# Fitting a helical minibinder to a response regulator

A histidine stands near the start of a helix on our target, offering a ring that can both rest against nonpolar side chains and form hydrogen bonds. The target is a two-component system response regulator from Thiotrichales, and the binder is a 69-residue design with three helices.

Target sequence: MPDSLRFVIADDESHIRNLLEIMVSSIGYEVVGLAEDGKQALQMYTDLQPDVLLLDINMPNMSGVDVLHEVITMNPSAIVIMLTSLNSLDIVRQCLGGGAKQYILKDNSIDNMRTILEEAILKNITAELL

Starting binder: STERAQRAARSLSFYLEQMSDEFLEEAIRIARARVEALEAQGPRAAKLLEQWEDTYEGLLIFREELRAQ

Every structure and outcome here comes from computer prediction, and none has been measured in an experiment.

That histidine, H15, lies beside a nonpolar stretch of the target formed by I16, L19, I22 and I110, with N18, E21 and D111 among its polar neighbours. The binder's first helix covers target H15 and L19, its second runs past target I22 and S26, and its third meets target N18. Each mutant is made from, and compared with, the best design so far, which we call the template.

## L12I/E26K/R34L

What happens when L12I/E26K/R34L alters the first and second helices together? The modelled interaction gets much weaker, and the binder can no longer be placed reliably. In the template, binder L12 rests against target H15 and L19, binder E26 touches target S26, and binder R34 forms a salt bridge with target E21. Leucine cannot make that bridge, but any of the replacements could be responsible.

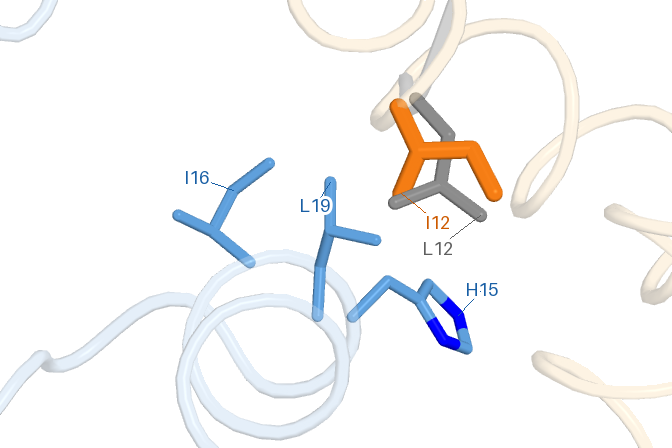
L12I is shown with the old side chain in gray, the new one in orange, and target H15, I16 and L19 in blue. Each close-up shows one of several predicted models, with close polar atoms joined by dashes; some don't hold up in repeat predictions, and the text doesn't count them.

## Y15F/Q51K/L59Q

How does Y15F/Q51K/L59Q fare? The predicted interaction is far weaker, with no dependable arrangement of the complex. Binder Y15 normally nestles among target I16, L19, K106 and M113 and hydrogen-bonds to the K106 backbone. Phenylalanine lacks the hydroxyl for that bond. Yet the third helix changes too, where Q51 meets target S14 and L59 grazes target I22, so the hydroxyl is only a suspect.

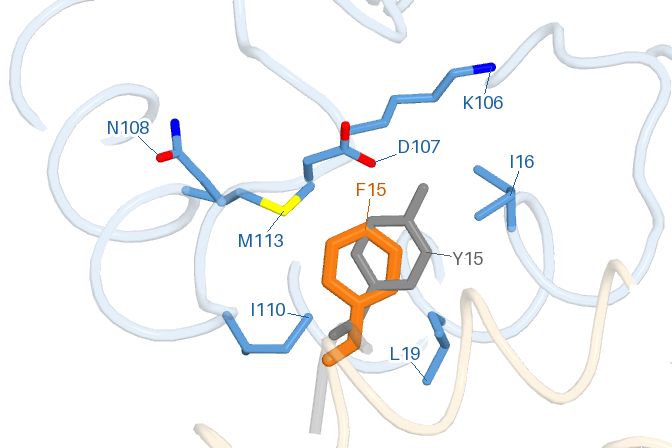
Y15F is shown among target I16, L19, K106, I110 and M113.

## L12P

What does L12P do on its own in the first helix? It weakens the modelled interaction. Proline still touches target H15 but loses leucine's contact with target L19, and binder A8 and Y15 part from target H15 and M113, respectively. New hydrogen bonds elsewhere, to target D111 and S25, do not make up the difference. Proline's short reach and its tendency to distort helices may both matter.

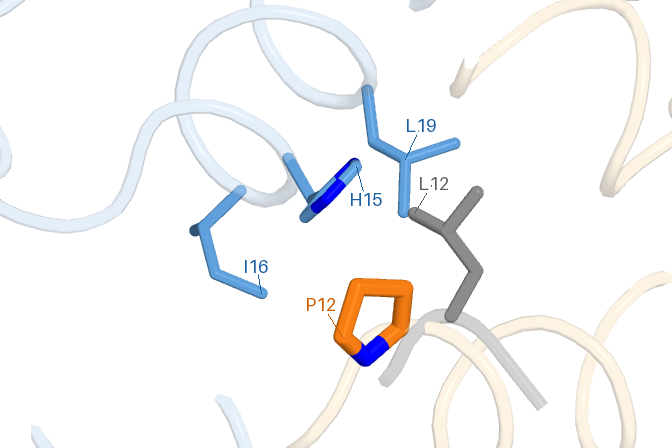
L12P appears beside target H15, I16 and L19.

## A27H

And if we make A27H, in the second helix? The computed interaction becomes much weaker. Histidine touches target I22 just as alanine did, but binder S20 loses its backbone hydrogen bond to target D111, binder F23 shifts from target I110 to D111, and binder E26 leaves target S26. The larger side chain probably pushes this part of the binder out of position.

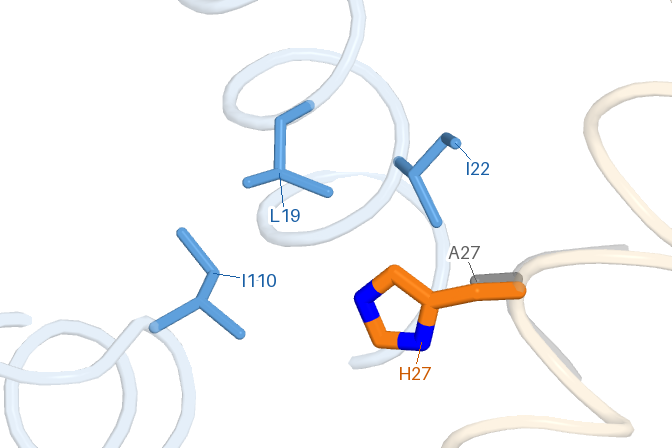
A27H is drawn with target L19, I22 and I110.

## Y15I/M19Y/A31E

What should we expect from Y15I/M19Y/A31E? The modelled interaction weakens sharply, and the binder's placement becomes uncertain. Isoleucine cannot reproduce the hydrogen bond from binder Y15 to target K106. The binder's loop residue M19, which lay against target I110, becomes a bulky ring, and its A31, at the fringe of target I22, acquires a charge. Each could be costly, and this mutant cannot separate them.

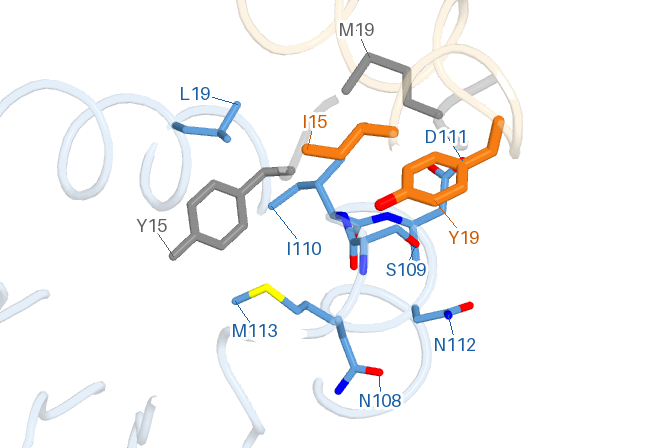
Y15I and M19Y are laid onto the earlier design's pose, near target L19, I110, D111 and M113.

## L16I

Where does L16I, in the first helix, take us? The modelled interaction gets stronger, and this mutant becomes the template. Both side chains lie against target L19, so the contacts do not explain the gain. Isoleucine branches closer to the backbone and may simply fit differently.

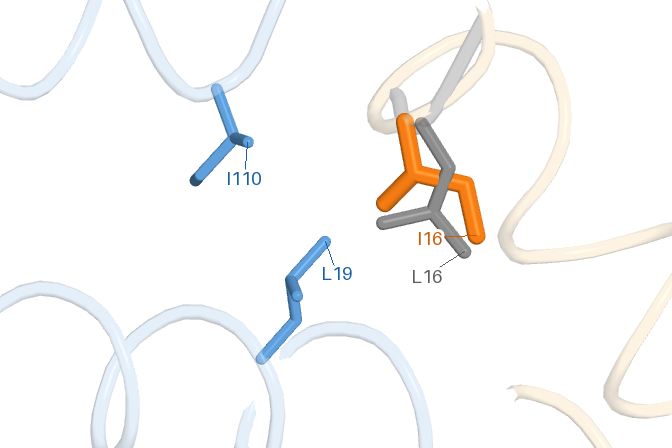
Binder L16I is shown next to target L19 and I110.

## E26Q/R34Y/D54N

What comes of exchanging charged residues for neutral ones in E26Q/R34Y/D54N? The result is a far weaker predicted interaction, without a trustworthy binding position. In the template, binder R34 pairs with target E21 and hydrogen-bonds to target S25, while binder E26 and D54 touch target S26 and H15, respectively. Losing the salt bridge is a plausible cause, though again R34 has not changed alone.

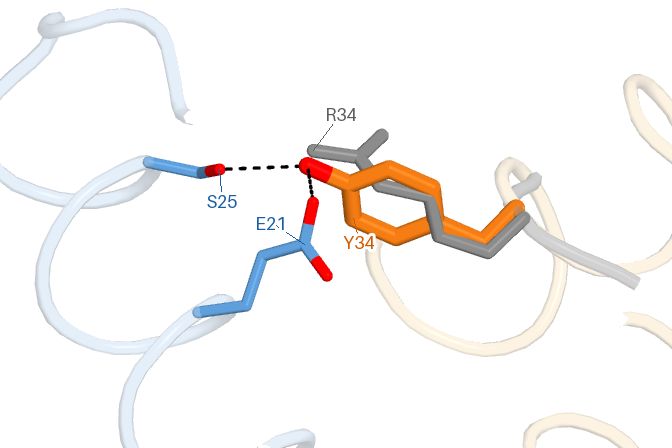
R34Y is seen with target E21 and S25.

## F62H

How does the design respond to F62H, in the third helix? Its computed interaction strengthens, and the replacement joins L16I in the template. Neither ring keeps a consistent contact with the target. Elsewhere, binder F14 gains a contact with target N108, which suggests an indirect effect, perhaps through the way the binder's helices settle together.

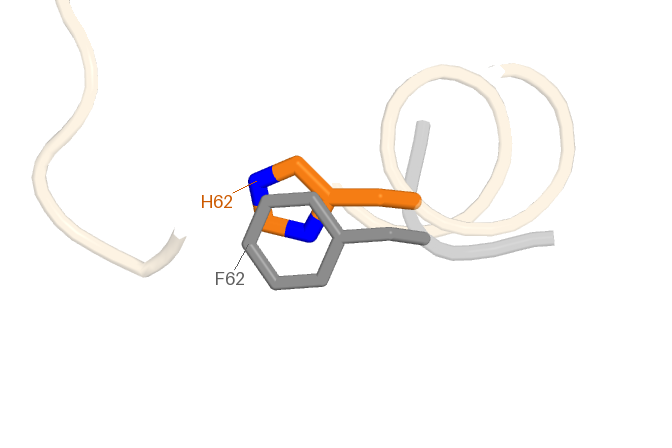
F62H is shown with no target residue close enough to draw.

## E53R

What about reversing a charge in the third helix with E53R? The modelled interaction stays about the same, so the template keeps E53. Neither side chain engages the target steadily, which may be why the sign of the charge matters little.

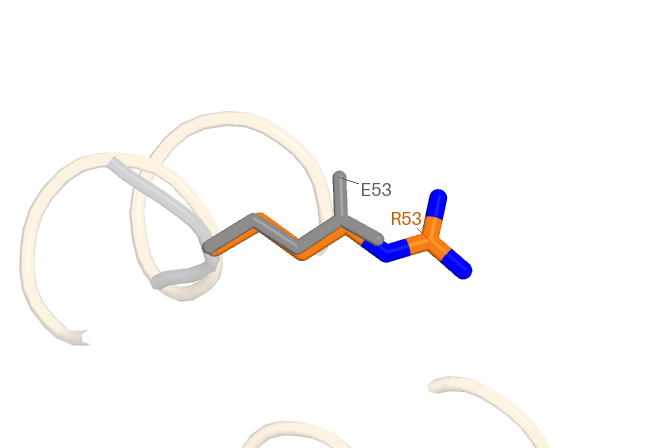
E53R appears without target residues, as none lies close enough.

## A37S

What follows from adding a hydroxyl to the second helix with A37S? The predicted interaction is essentially unchanged, and the template stays as it is. Alanine makes no lasting contact with the target here, and serine finds no partner there either.

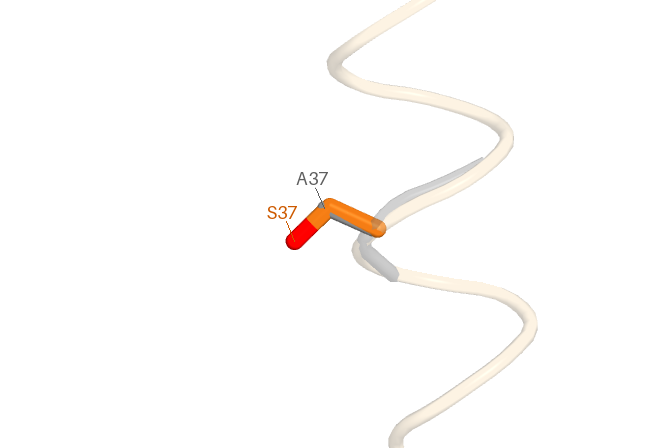
A37S is drawn with no target residue in range.

## I16L/A37S/W52F

What happens when I16L/A37S/W52F changes every helix at once? The modelled interaction grows stronger, and all three replacements enter the template. At binder position 52, phenylalanine keeps tryptophan's contacts with target N18, E21 and I22 but gives up its hydrogen bond to N18. The restored binder L16 no longer holds steadily to target L19, and binder S37 stays out of contact.

Binder S11, L12 and Q18 newly reach target H15, I16 and S109, respectively. Meanwhile binder F14 leaves target N108, and binder Y15 loses both its contact with target M113 and its backbone bond to target I110. The smaller ring may let the binder reseat itself. A37S did little alone, but we still cannot assign the gain to W52F.

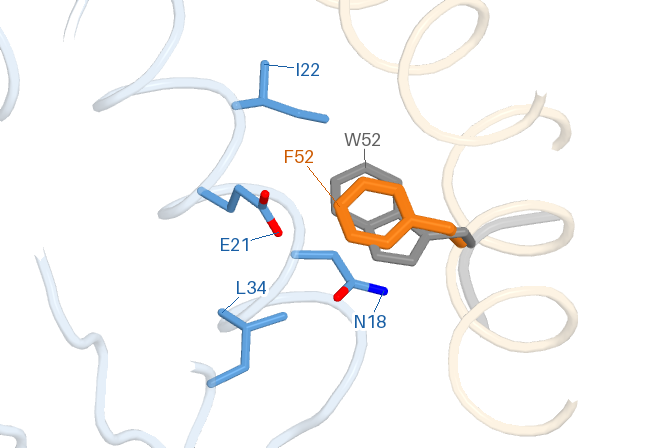
W52F is shown among target N18, E21, I22 and L34.

## S11T/F23W/F52R

How does S11T/F23W/F52R compare? Its computed interaction is much weaker, and no convincing complex emerges. The template sets S11 against target H15, F23 against target M23, I110 and R114, and F52 against target N18, E21 and I22. Tryptophan may crowd its site, or arginine may sit poorly over nonpolar I22, but the causes remain entangled.

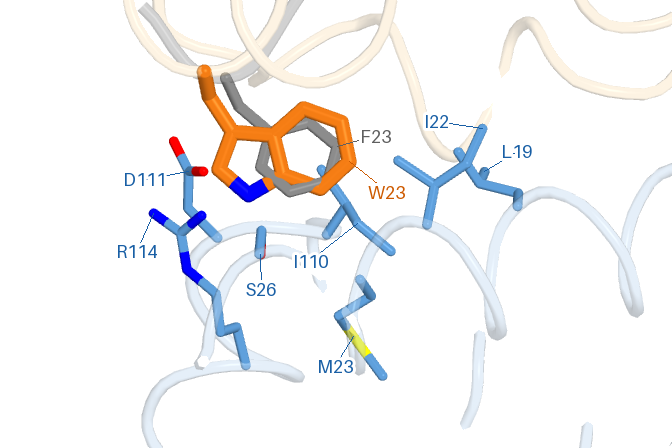
F23W is drawn near target I22, M23, I110, D111 and R114.

## Q6R/A9K/F23E

What do the new charges of Q6R/A9K/F23E bring? The modelled interaction holds roughly level, and the template is retained. Binder positions 6 and 9 have no stable target contact before or after. Glutamate at binder position 23 gives up the ring's contacts and sits near the like charge of target D111. Binder M19 also leaves target I110, and binder S20 loses its hydrogen bonds to D111.

Binder Y15 does gain contacts with target I110 and M113, which might compensate, as might the added positive charges. The contacts alone do not account for so even a result.

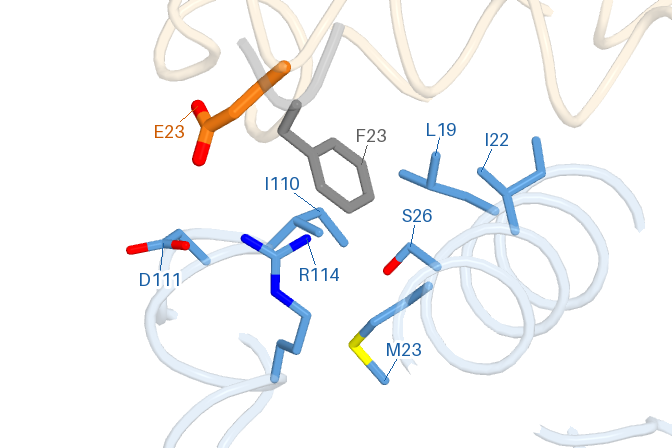
F23E is shown with target M23, I110, D111 and R114.

## R34Y

What does R34Y do by itself? The predicted interaction gets far weaker, leaving the binder without a well-defined position. Binder R34 lay along target E21 and formed a salt bridge with it, which neutral tyrosine cannot do. This time the replacement is isolated, and the lost charge pair is the likely reason, consistent with both earlier mutants that removed this arginine.

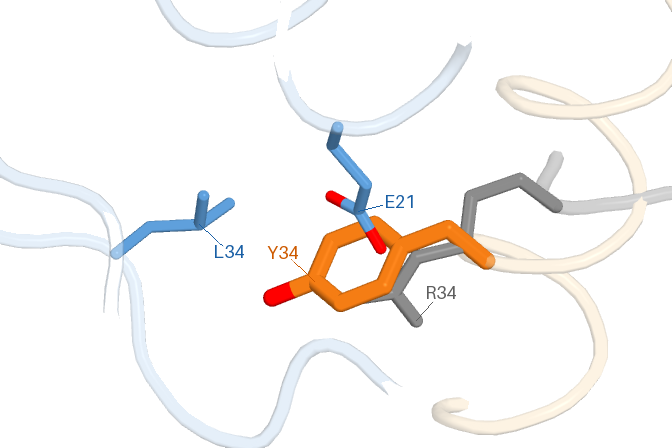
R34Y is laid onto the earlier design's pose, beside target E21 and L34.

## L12A

What is the effect of L12A, in the first helix? The modelled interaction weakens. Leucine fitted against target H15, I16 and L19, whereas alanine only skims them. Binder S11 trades its contact with target H15 for a hydrogen bond to target E13, and binder M19 loses target L19. Together with L12P, this suggests that the position needs enough nonpolar length to span the patch.

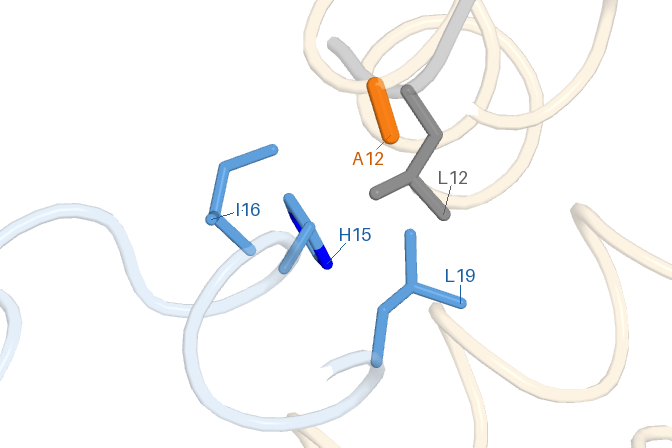
L12A is seen alongside target H15, I16 and L19.

## Y15N

And Y15N, about a helical turn further on? The computed interaction is much weaker. Asparagine still touches target L19, but the contact with target I16 and the hydrogen bond to the target's K106 backbone disappear. Binder F23 also parts from target M23. Although asparagine can form hydrogen bonds, it is probably too short to stand in for a ring with a hydroxyl at its tip.

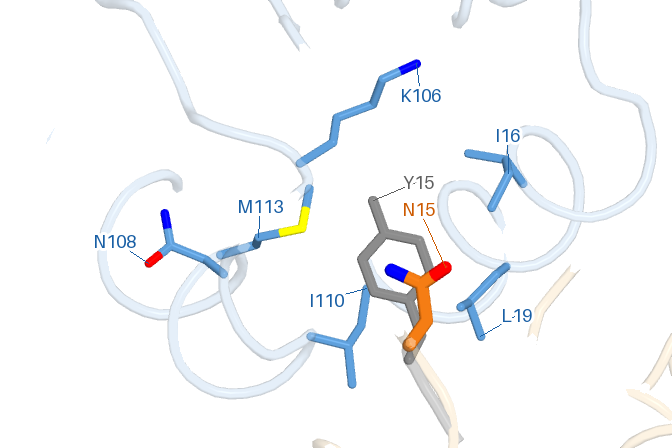
Y15N appears among target I16, L19, K106, I110 and M113.

## A31K

How does A31K, in the second helix, turn out? The modelled interaction gets much weaker. Alanine only brushed target I22, while lysine lies against it, hydrogen-bonds to target N18 and forms a salt bridge with target E21. Those contacts look favorable and do not explain the result. Elsewhere some contacts appear, but binder M19, L48 and Q51 lose their links to target L19, L34 and N18, respectively. Making room for a long, charged side chain may cost more than its bonds repay.

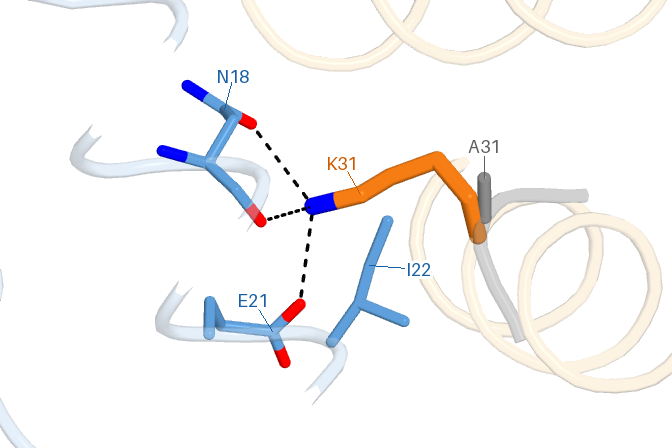
A31K is shown with target N18, E21 and I22.

## What this target wants from a binder

The best design overall comes from the I16L/A37S/W52F mutant. With position 16 back to leucine, it differs from the start by A37S/W52F/F62H, and its modelled interaction is far stronger, with a confidently predicted interface.

Final binder: STERAQRAARSLSFYLEQMSDEFLEEAIRIARARVESLEAQGPRAAKLLEQFEDTYEGLLIHREELRAQ

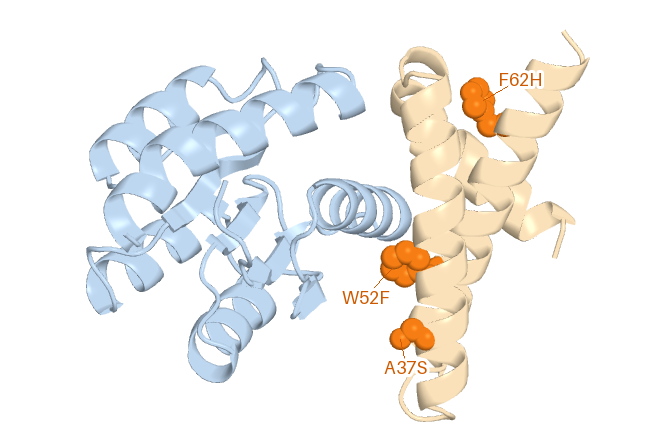
The whole final complex is shown with the target in pale blue, the binder in pale orange, and side chains that differ from the start as orange spheres.

The predictions most clearly favor leucine at binder position 12, spanning target H15, I16 and L19; tyrosine at 15, covering target I16 and L19 while bonding to the K106 backbone; and arginine at 34, paired with target E21.

Around these, the favored design places F52 over target N18, E21 and I22, where tryptophan's hydrogen bond appears dispensable. Binder M19, F23 and I30 add nonpolar contact, although F23E is tolerated alongside Q6R/A9K. Binder S20 hydrogen-bonds to target D111, and binder T55 to target H15 and N18. Outside the interface, histidine is preferred to phenylalanine at binder position 62, while the single replacements at 37 and 53 make little difference.

The predictions disfavor shortening binder residues 12 or 15, removing the positive charge at 34, or putting large polar side chains in place of the alanines at 27 and 31. Where those alanines face target I22, they favor staying small, even when a longer side chain could make new bonds.